A nanobody against a Hahella Hpt domain

The target was an Hpt domain-containing protein from Hahella. Its site was a mostly helical surface, with a patch of methionine, leucine and phenylalanine side chains beside a more polar region.

Target sequence: MTTETHLDDAILSDLKEMMEGEFEFLVTTFIDDSKQRLEDIQSYLETDNPAEFGRACHSLKGSATNLGLPNLSDLCRQGEEMGYGGQLNQAVELVDQIKTEFDQVSVLLKDYI

Starting nanobody: QVQLQESGGGLVQAGGSLRLSCAASGRASSLPTYGWFRQAPGKEREFVATVDLGYDDTVYADFVKGRFTLSRDNAKNMVYLQMNSLKPEDTAVYYCGAIALASTFTRPSYYHYWGQGTQVTVSS

Numbering runs sequentially along each chain and follows no antibody scheme. Every structure, gain, loss and neutral result here was a computational estimate, not a measurement. Each step was compared with the parent, the best design up to that point.

The first step swapped Ser30 to Phe in CDR1 and Thr104 to Asp in CDR3. Ser30 had no steady contact, and Thr104 only grazed target Arg37. With both swaps made, recognition was predicted to deteriorate sharply. No reliable pose emerged, and the sparse original contacts did not explain why. The starting design remained the parent.

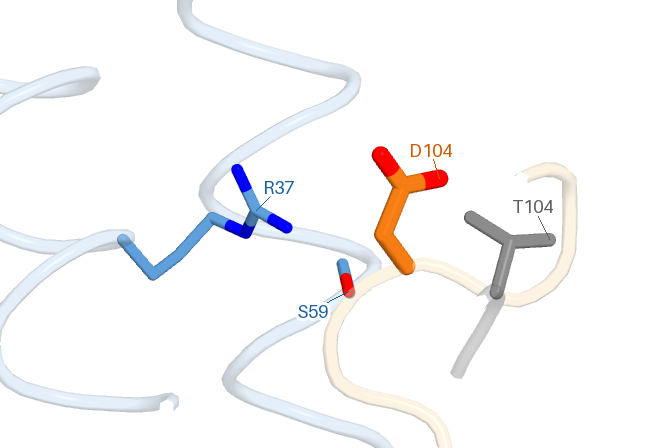
Thr104 to Asp near target Arg37 and Ser59, with the old side chain gray, the new one orange and target residues blue. Dashes in these pictures mark polar contacts in a single prediction; the text follows the consensus of the predictions, so the two can differ.

Next came His112 to Val alone, in CDR3, where the histidine lay against target Phe25 and Leu26. In that event, affinity was expected to decrease. The variant could not be placed with confidence and was dropped. In this parent, the smaller valine may have been unable to replace the ring's packing.

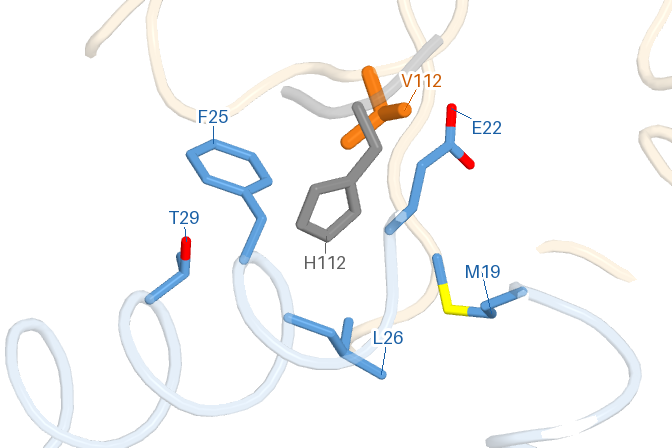
His112 to Val among target Met19, Glu22, Phe25, Leu26 and Thr29.

Phe105 to Leu and Tyr110 to Val changed two CDR3 aromatics. Both rested on target Asp33, and Tyr110 also covered target Thr29 and hydrogen-bonded to Asp32. As far as predicted binding went, the pair was detrimental. The pose became uncertain, perhaps because the smaller side chains covered less of that helix.

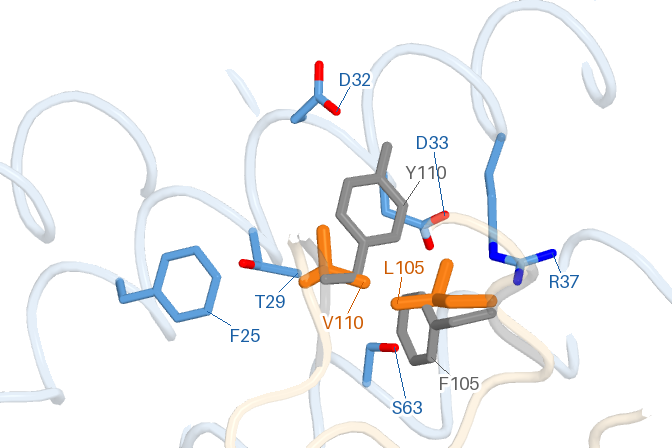
Phe105 to Leu and Tyr110 to Val, overlaid on the parent's pose, by target Thr29, Asp32 and Asp33.

Ala102 to Pro came with Arg107 to His, also in CDR3. The Ala102 backbone hydrogen-bonded to target Ser63 and Asn66, while Arg107 brushed target Asp32. These swaps greatly weakened modelled binding and left no dependable pose. Proline lacks an amide hydrogen and restricts the backbone, so it may have disrupted those bonds, though it was not tested alone.

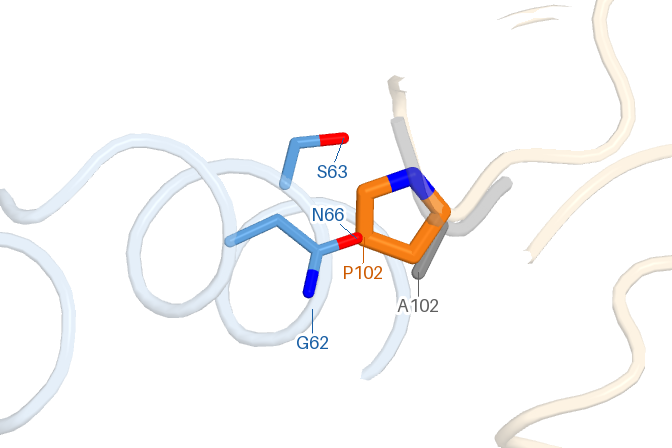
Ala102 to Pro, overlaid on the parent's pose, by target Gly62, Ser63 and Asn66.

Tyr55 to Arg, in CDR2, was paired with Tyr110 to Phe. Tyr55 leaned on target His58, and Tyr110 spanned target Thr29, Asp32 and Asp33. With these included, the binder was expected to fall far short of the parent. It found no settled position. Losing the ring at 55 or the polar tip at 110 could each have contributed.

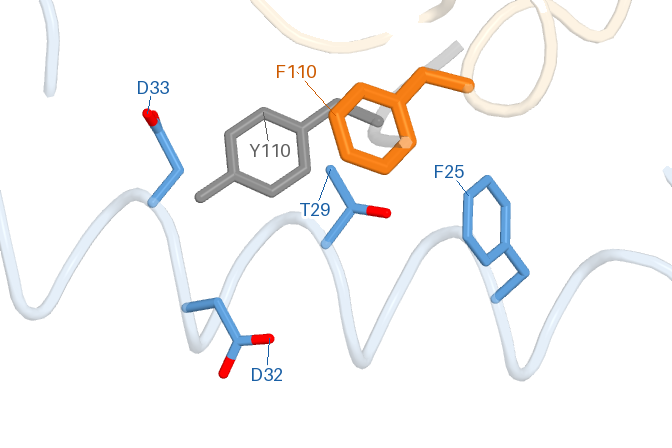
Tyr110 to Phe beside target Phe25, Thr29, Asp32 and Asp33.

Ser103 to Ile and Tyr111 to Glu followed in CDR3. The serine hydrogen-bonded to target Arg37, and the tyrosine just reached target Phe25. Once these were made, computed recognition deteriorated badly. There was no trustworthy structure to inspect, but isoleucine cannot make the serine's side-chain bond, and glutamate may have been a poor neighbour for the hydrophobic patch.

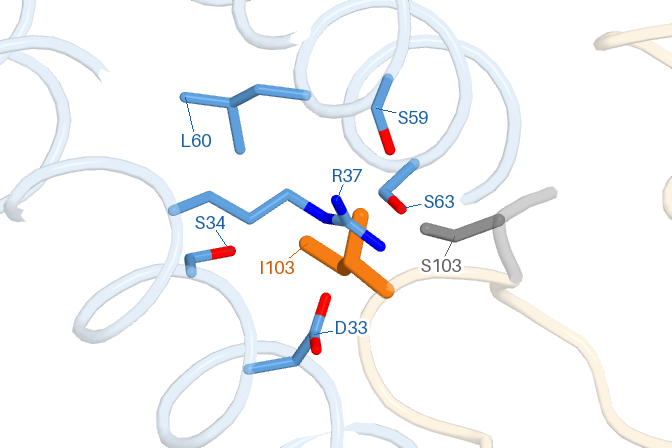
Ser103 to Ile, overlaid on the parent's pose, near target Asp33, Arg37, Ser59 and Ser63.

Another step combined Ser103 to Thr with Tyr110 to Arg, replacing the hydrogen-bond partners of target Arg37 and Asp32. Here affinity was predicted to decrease steeply, and no clear pose formed. Threonine kept a hydroxyl, so its extra methyl may have crowded the site, or the long arginine may have fitted poorly.

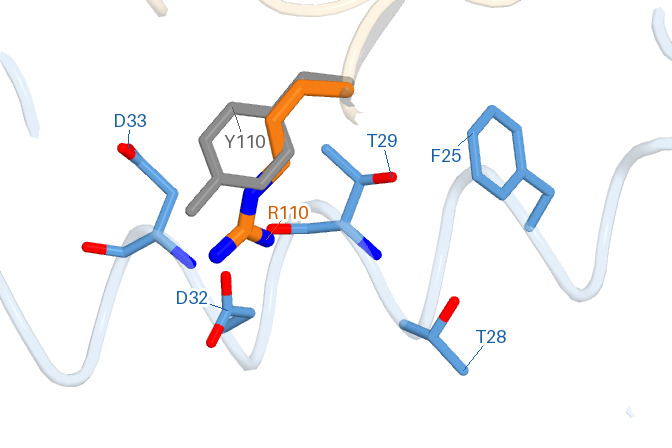
Tyr110 to Arg, overlaid on the parent's pose, by target Thr29, Asp32 and Asp33.

Pro32 to Arg in CDR1 came with Gly54 to Gln in CDR2. Pro32 skimmed target Asn66, and Gly54 had no lasting contact. For modelled binding, the pair was beneficial, and it became the parent. Arg32 still only skimmed that asparagine, and Gln54 had no steady partner. Elsewhere, binder Ser30, Tyr55 and Ile99 gained packing against target Met18, Lys61 and Phe25, respectively, while His112 left target Leu26. Replacing proline and glycine alters backbone preferences, so the benefit may have come from the loops settling differently.

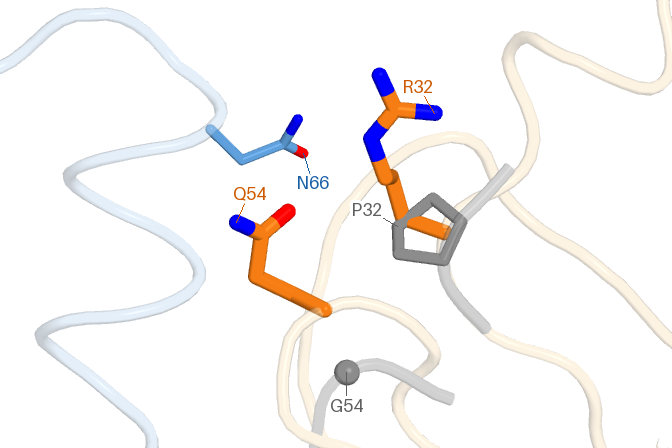
Pro32 to Arg and Gly54 to Gln near target Asn66.

On that parent, Ala100 to Leu joined Arg107 to His in CDR3. Ala100 sat against target Met19, and Arg107 lightly touched target Asp32 and Gln36. The swaps severely weakened predicted binding, leaving the pose unresolved. Leucine may have been too bulky there, although His107 had now appeared in two losing pairs.

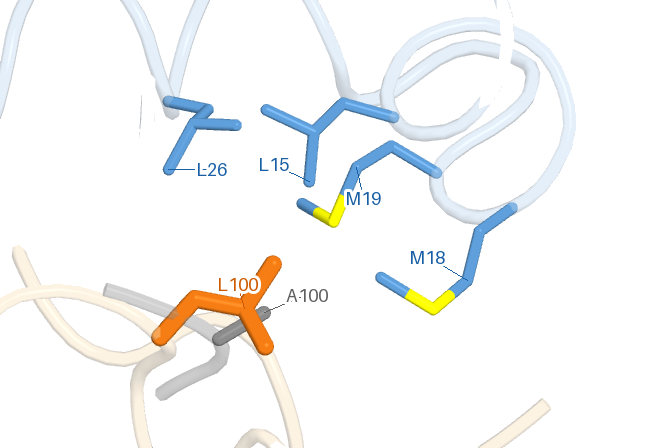
Ala100 to Leu among target Leu15, Met18, Met19 and Leu26.

Tyr110 to Trp was tried with Tyr113 to Asn. Tyr110 still lay across target Thr29, Asp32 and Asp33, while Tyr113, at the end of CDR3, packed against and hydrogen-bonded to target Glu22. Carrying both, the binder was expected to underperform the parent by a wide margin. No convincing complex formed, possibly because the indole was too large or the asparagine at 113 too short.

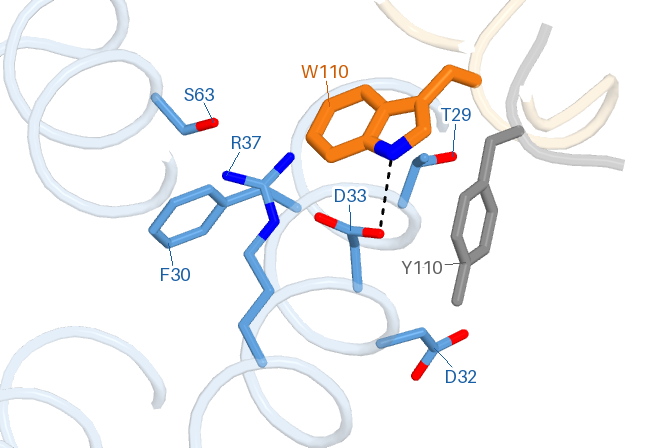
Tyr110 to Trp near target Thr29, Asp32, Asp33 and Arg37.

Thr104 to Asp then returned alone. In this parent, the threonine's backbone hydrogen-bonded to target Arg37. With the swap made, recognition was predicted to improve, and Asp104 was carried forward. It formed a salt bridge with target Arg37 and a hydrogen bond to Ser59, whose backbone also gained a bond from binder Ser103. Some packing was lost elsewhere, but placing a carboxylate beside a positive charge and a hydroxyl probably outweighed that.

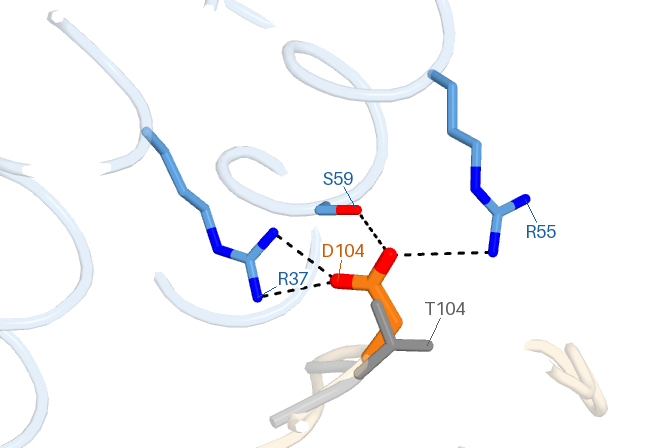
Thr104 to Asp beside target Arg37, Arg55 and Ser59.

Ser30 to Phe and His112 to Val were now combined. Ser30 touched target Met18, while His112 lay on target Phe25 and Leu26 and hydrogen-bonded to Thr29. In this case affinity was expected to increase, and both were kept. Binder Phe30 covered target Met18 and Met19, and Val112 met target Met19, Glu22 and Phe25. The added nonpolar packing plausibly compensated for binder Arg27 losing its polar links to target Met18 and Glu20. Both swaps had appeared in losing variants, which suggested that their value depended on the surrounding residues.

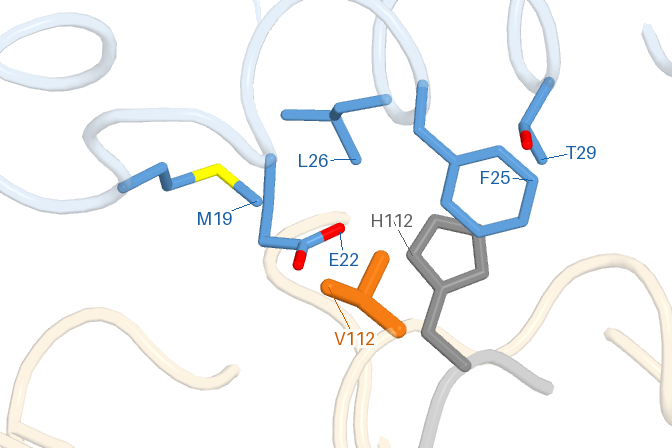
His112 to Val with target Met19, Glu22, Phe25, Leu26 and Thr29.

Leu101 to Ser and Phe105 to Lys came next in CDR3. Leu101 nestled among target Leu26, Phe30, Ser63, Asn66 and Leu67, and Phe105 rested on target Asp33. As for computed binding, the pair was strongly detrimental. The binder could not be placed reliably. Serine probably left that largely hydrophobic pocket unfilled, though the lysine may have shared the blame.

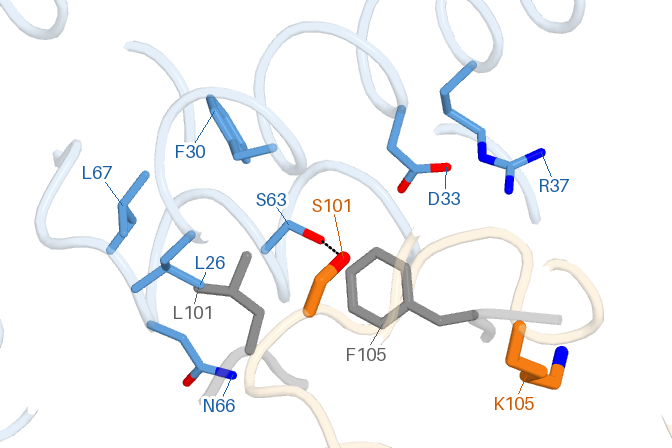
Leu101 to Ser and Phe105 to Lys near target Leu26, Phe30, Asp33 and Leu67.

Leu101 to Pro and Asp104 to Gly changed the same pocket residue along with the partner of target Arg37 and Ser59. Together they greatly weakened predicted binding, and no firm pose remained. Glycine could not keep the salt bridge, and proline likely filled the pocket poorly.

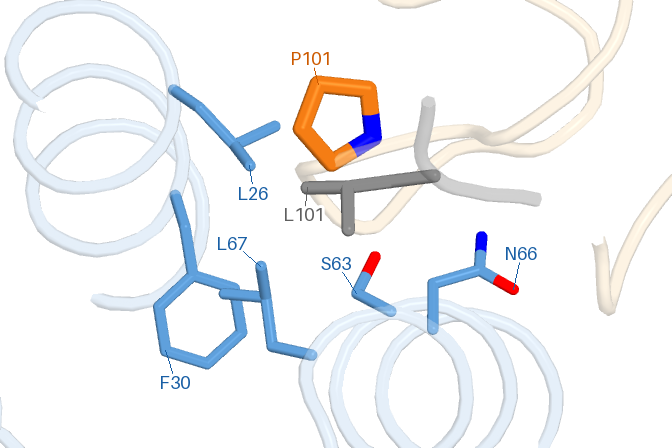
Leu101 to Pro among target Leu26, Phe30, Ser63, Asn66 and Leu67.

Tyr111 to Leu was paired with Tyr113 to Ile. Tyr111 made glancing contact with target Phe25, and Tyr113 now lay on target Met19. With both included, the binder was predicted to trail the parent badly. Its placement was uncertain. Aliphatic side chains may not have reproduced the rings' packing or their support of the loop.

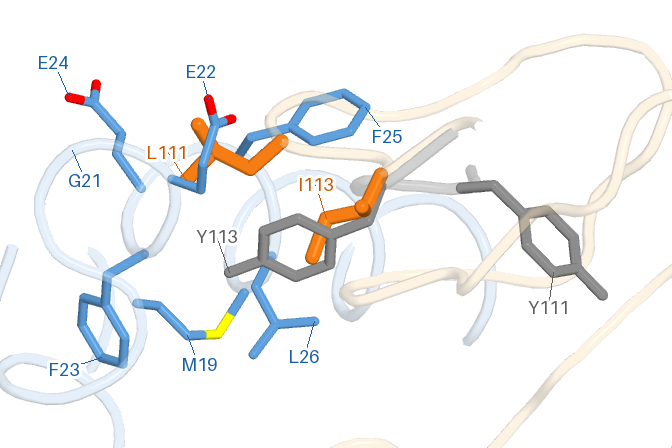
Tyr111 to Leu and Tyr113 to Ile, overlaid on the parent's pose, by target Met19, Glu22 and Phe25.

Arg32 to Lys came with Tyr110 to Asn. By now Arg32 packed against target Asn66, and Tyr110 lay on target Thr29 and Asp33 without its earlier hydrogen bond. Once these were made, modelled recognition improved, giving a new parent. Lys32 hardly touched target Asn66, but Asn110 hydrogen-bonded to target Asp33, which also gained a salt bridge from binder Arg107. A compact amide may have suited that acidic spot and left room for the arginine, although neither swap was isolated.

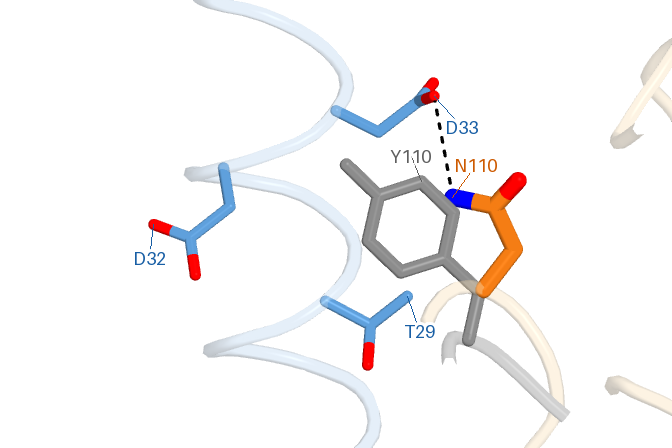
Tyr110 to Asn beside target Thr29, Asp32 and Asp33.

Ala28 to Pro and Ser29 to Asp altered two CDR1 residues with no regular target contact. In that event, affinity was expected to stay about the same, and the parent was retained. Neither new residue engaged the target, which probably explained the tolerance.

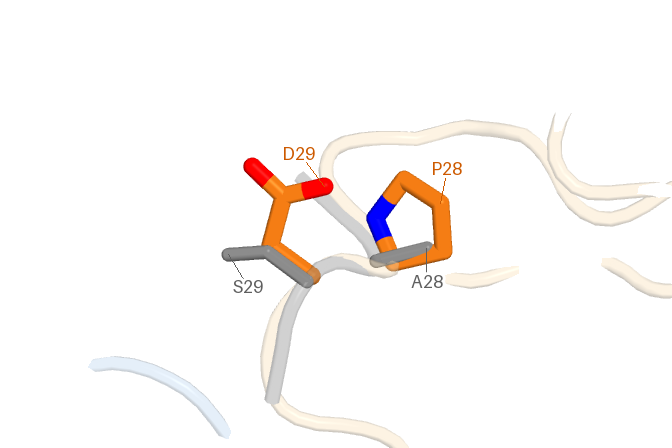
Ala28 to Pro and Ser29 to Asp, with no target residue close enough to draw.

Leu101 to Ser was tried again, with Tyr111 to Ile. The leucine still filled the pocket by target Leu26, Phe30 and Leu67, and the tyrosine grazed target Phe25. As far as predicted binding went, this was highly detrimental. No credible pose emerged, again consistent with an emptied pocket, although every variant lacking Tyr111 had also fared poorly.

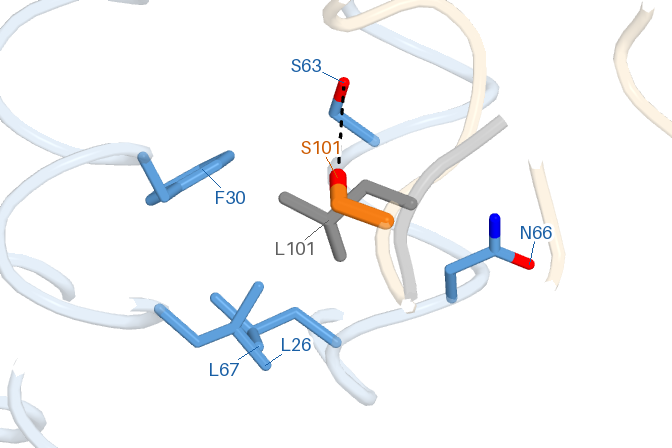
Leu101 to Ser among target Leu26, Phe30, Ser63, Asn66 and Leu67.

Binder Phe30 to Ile was combined with Tyr55 to Gln. The phenylalanine covered target Met18 and Met19, and the tyrosine lay over target His58 and Gly62. The swaps markedly weakened computed binding and were dropped. Ile30 reached only target Met18. Gln55 kept the tyrosine's neighbours and added a bond to the target His58 backbone, but binder Gln54 and Leu101 lost contact with target Asn66. New contacts apparently could not make up for the two broad rings.

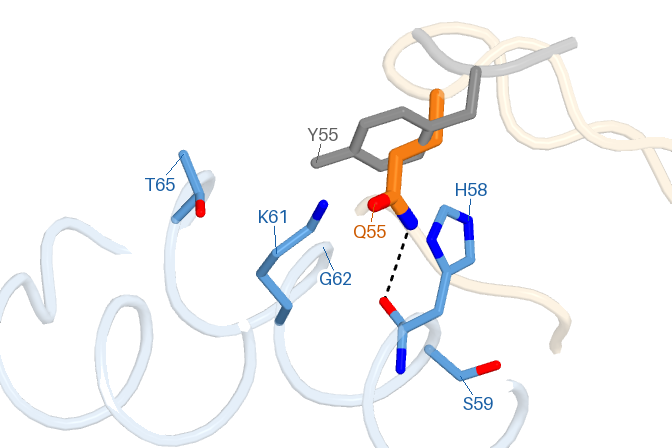
Tyr55 to Gln near target His58, Lys61, Gly62 and Thr65.

The best design overall was the parent produced by Arg32 to Lys and Tyr110 to Asn. Relative to the start it carried Ser30 to Phe, Pro32 to Lys, Gly54 to Gln, Thr104 to Asp, Tyr110 to Asn and His112 to Val. It was predicted to bind far better, with a confidently modelled interface.

Final sequence: QVQLQESGGGLVQAGGSLRLSCAASGRASFLKTYGWFRQAPGKEREFVATVDLQYDDTVYADFVKGRFTLSRDNAKNMVYLQMNSLKPEDTAVYYCGAIALASDFTRPSNYVYWGQGTQVTVSS

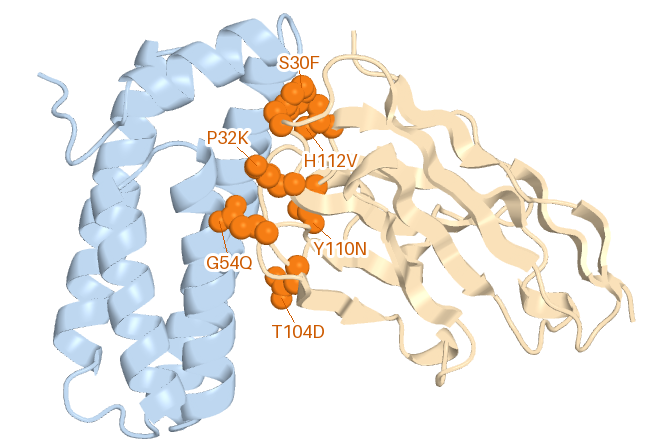
The whole final complex, with the target pale blue, the binder pale orange and side chains that differ from the start as orange spheres.

The predictions favored a binder whose CDR3 matched both halves of the site. On the nonpolar side, that meant leucine at 101 in the pocket by target Leu26, Phe30 and Leu67, a small residue at 100, and rings at 30 and 113 over the target methionines. Valine at 112 suited only the later setting. On the polar side, they favored Ser103 and Asp104 facing target Arg37 and Ser59, with Phe105, Arg107 and Asn110 around target Asp33. Binder Gln54 and the backbone at 102 bonded to target Asn66, while Tyr55 covered target His58.

The predictions disfavored variants with proline at 101 or 102, serine at 101, branched residues at 103, or no ring at 55, 105, 111 or 113. Only Asp104 earned its gain in isolation, so most of these preferences rested on paired swaps, and a swap that lost on one parent could still be worth trying on another.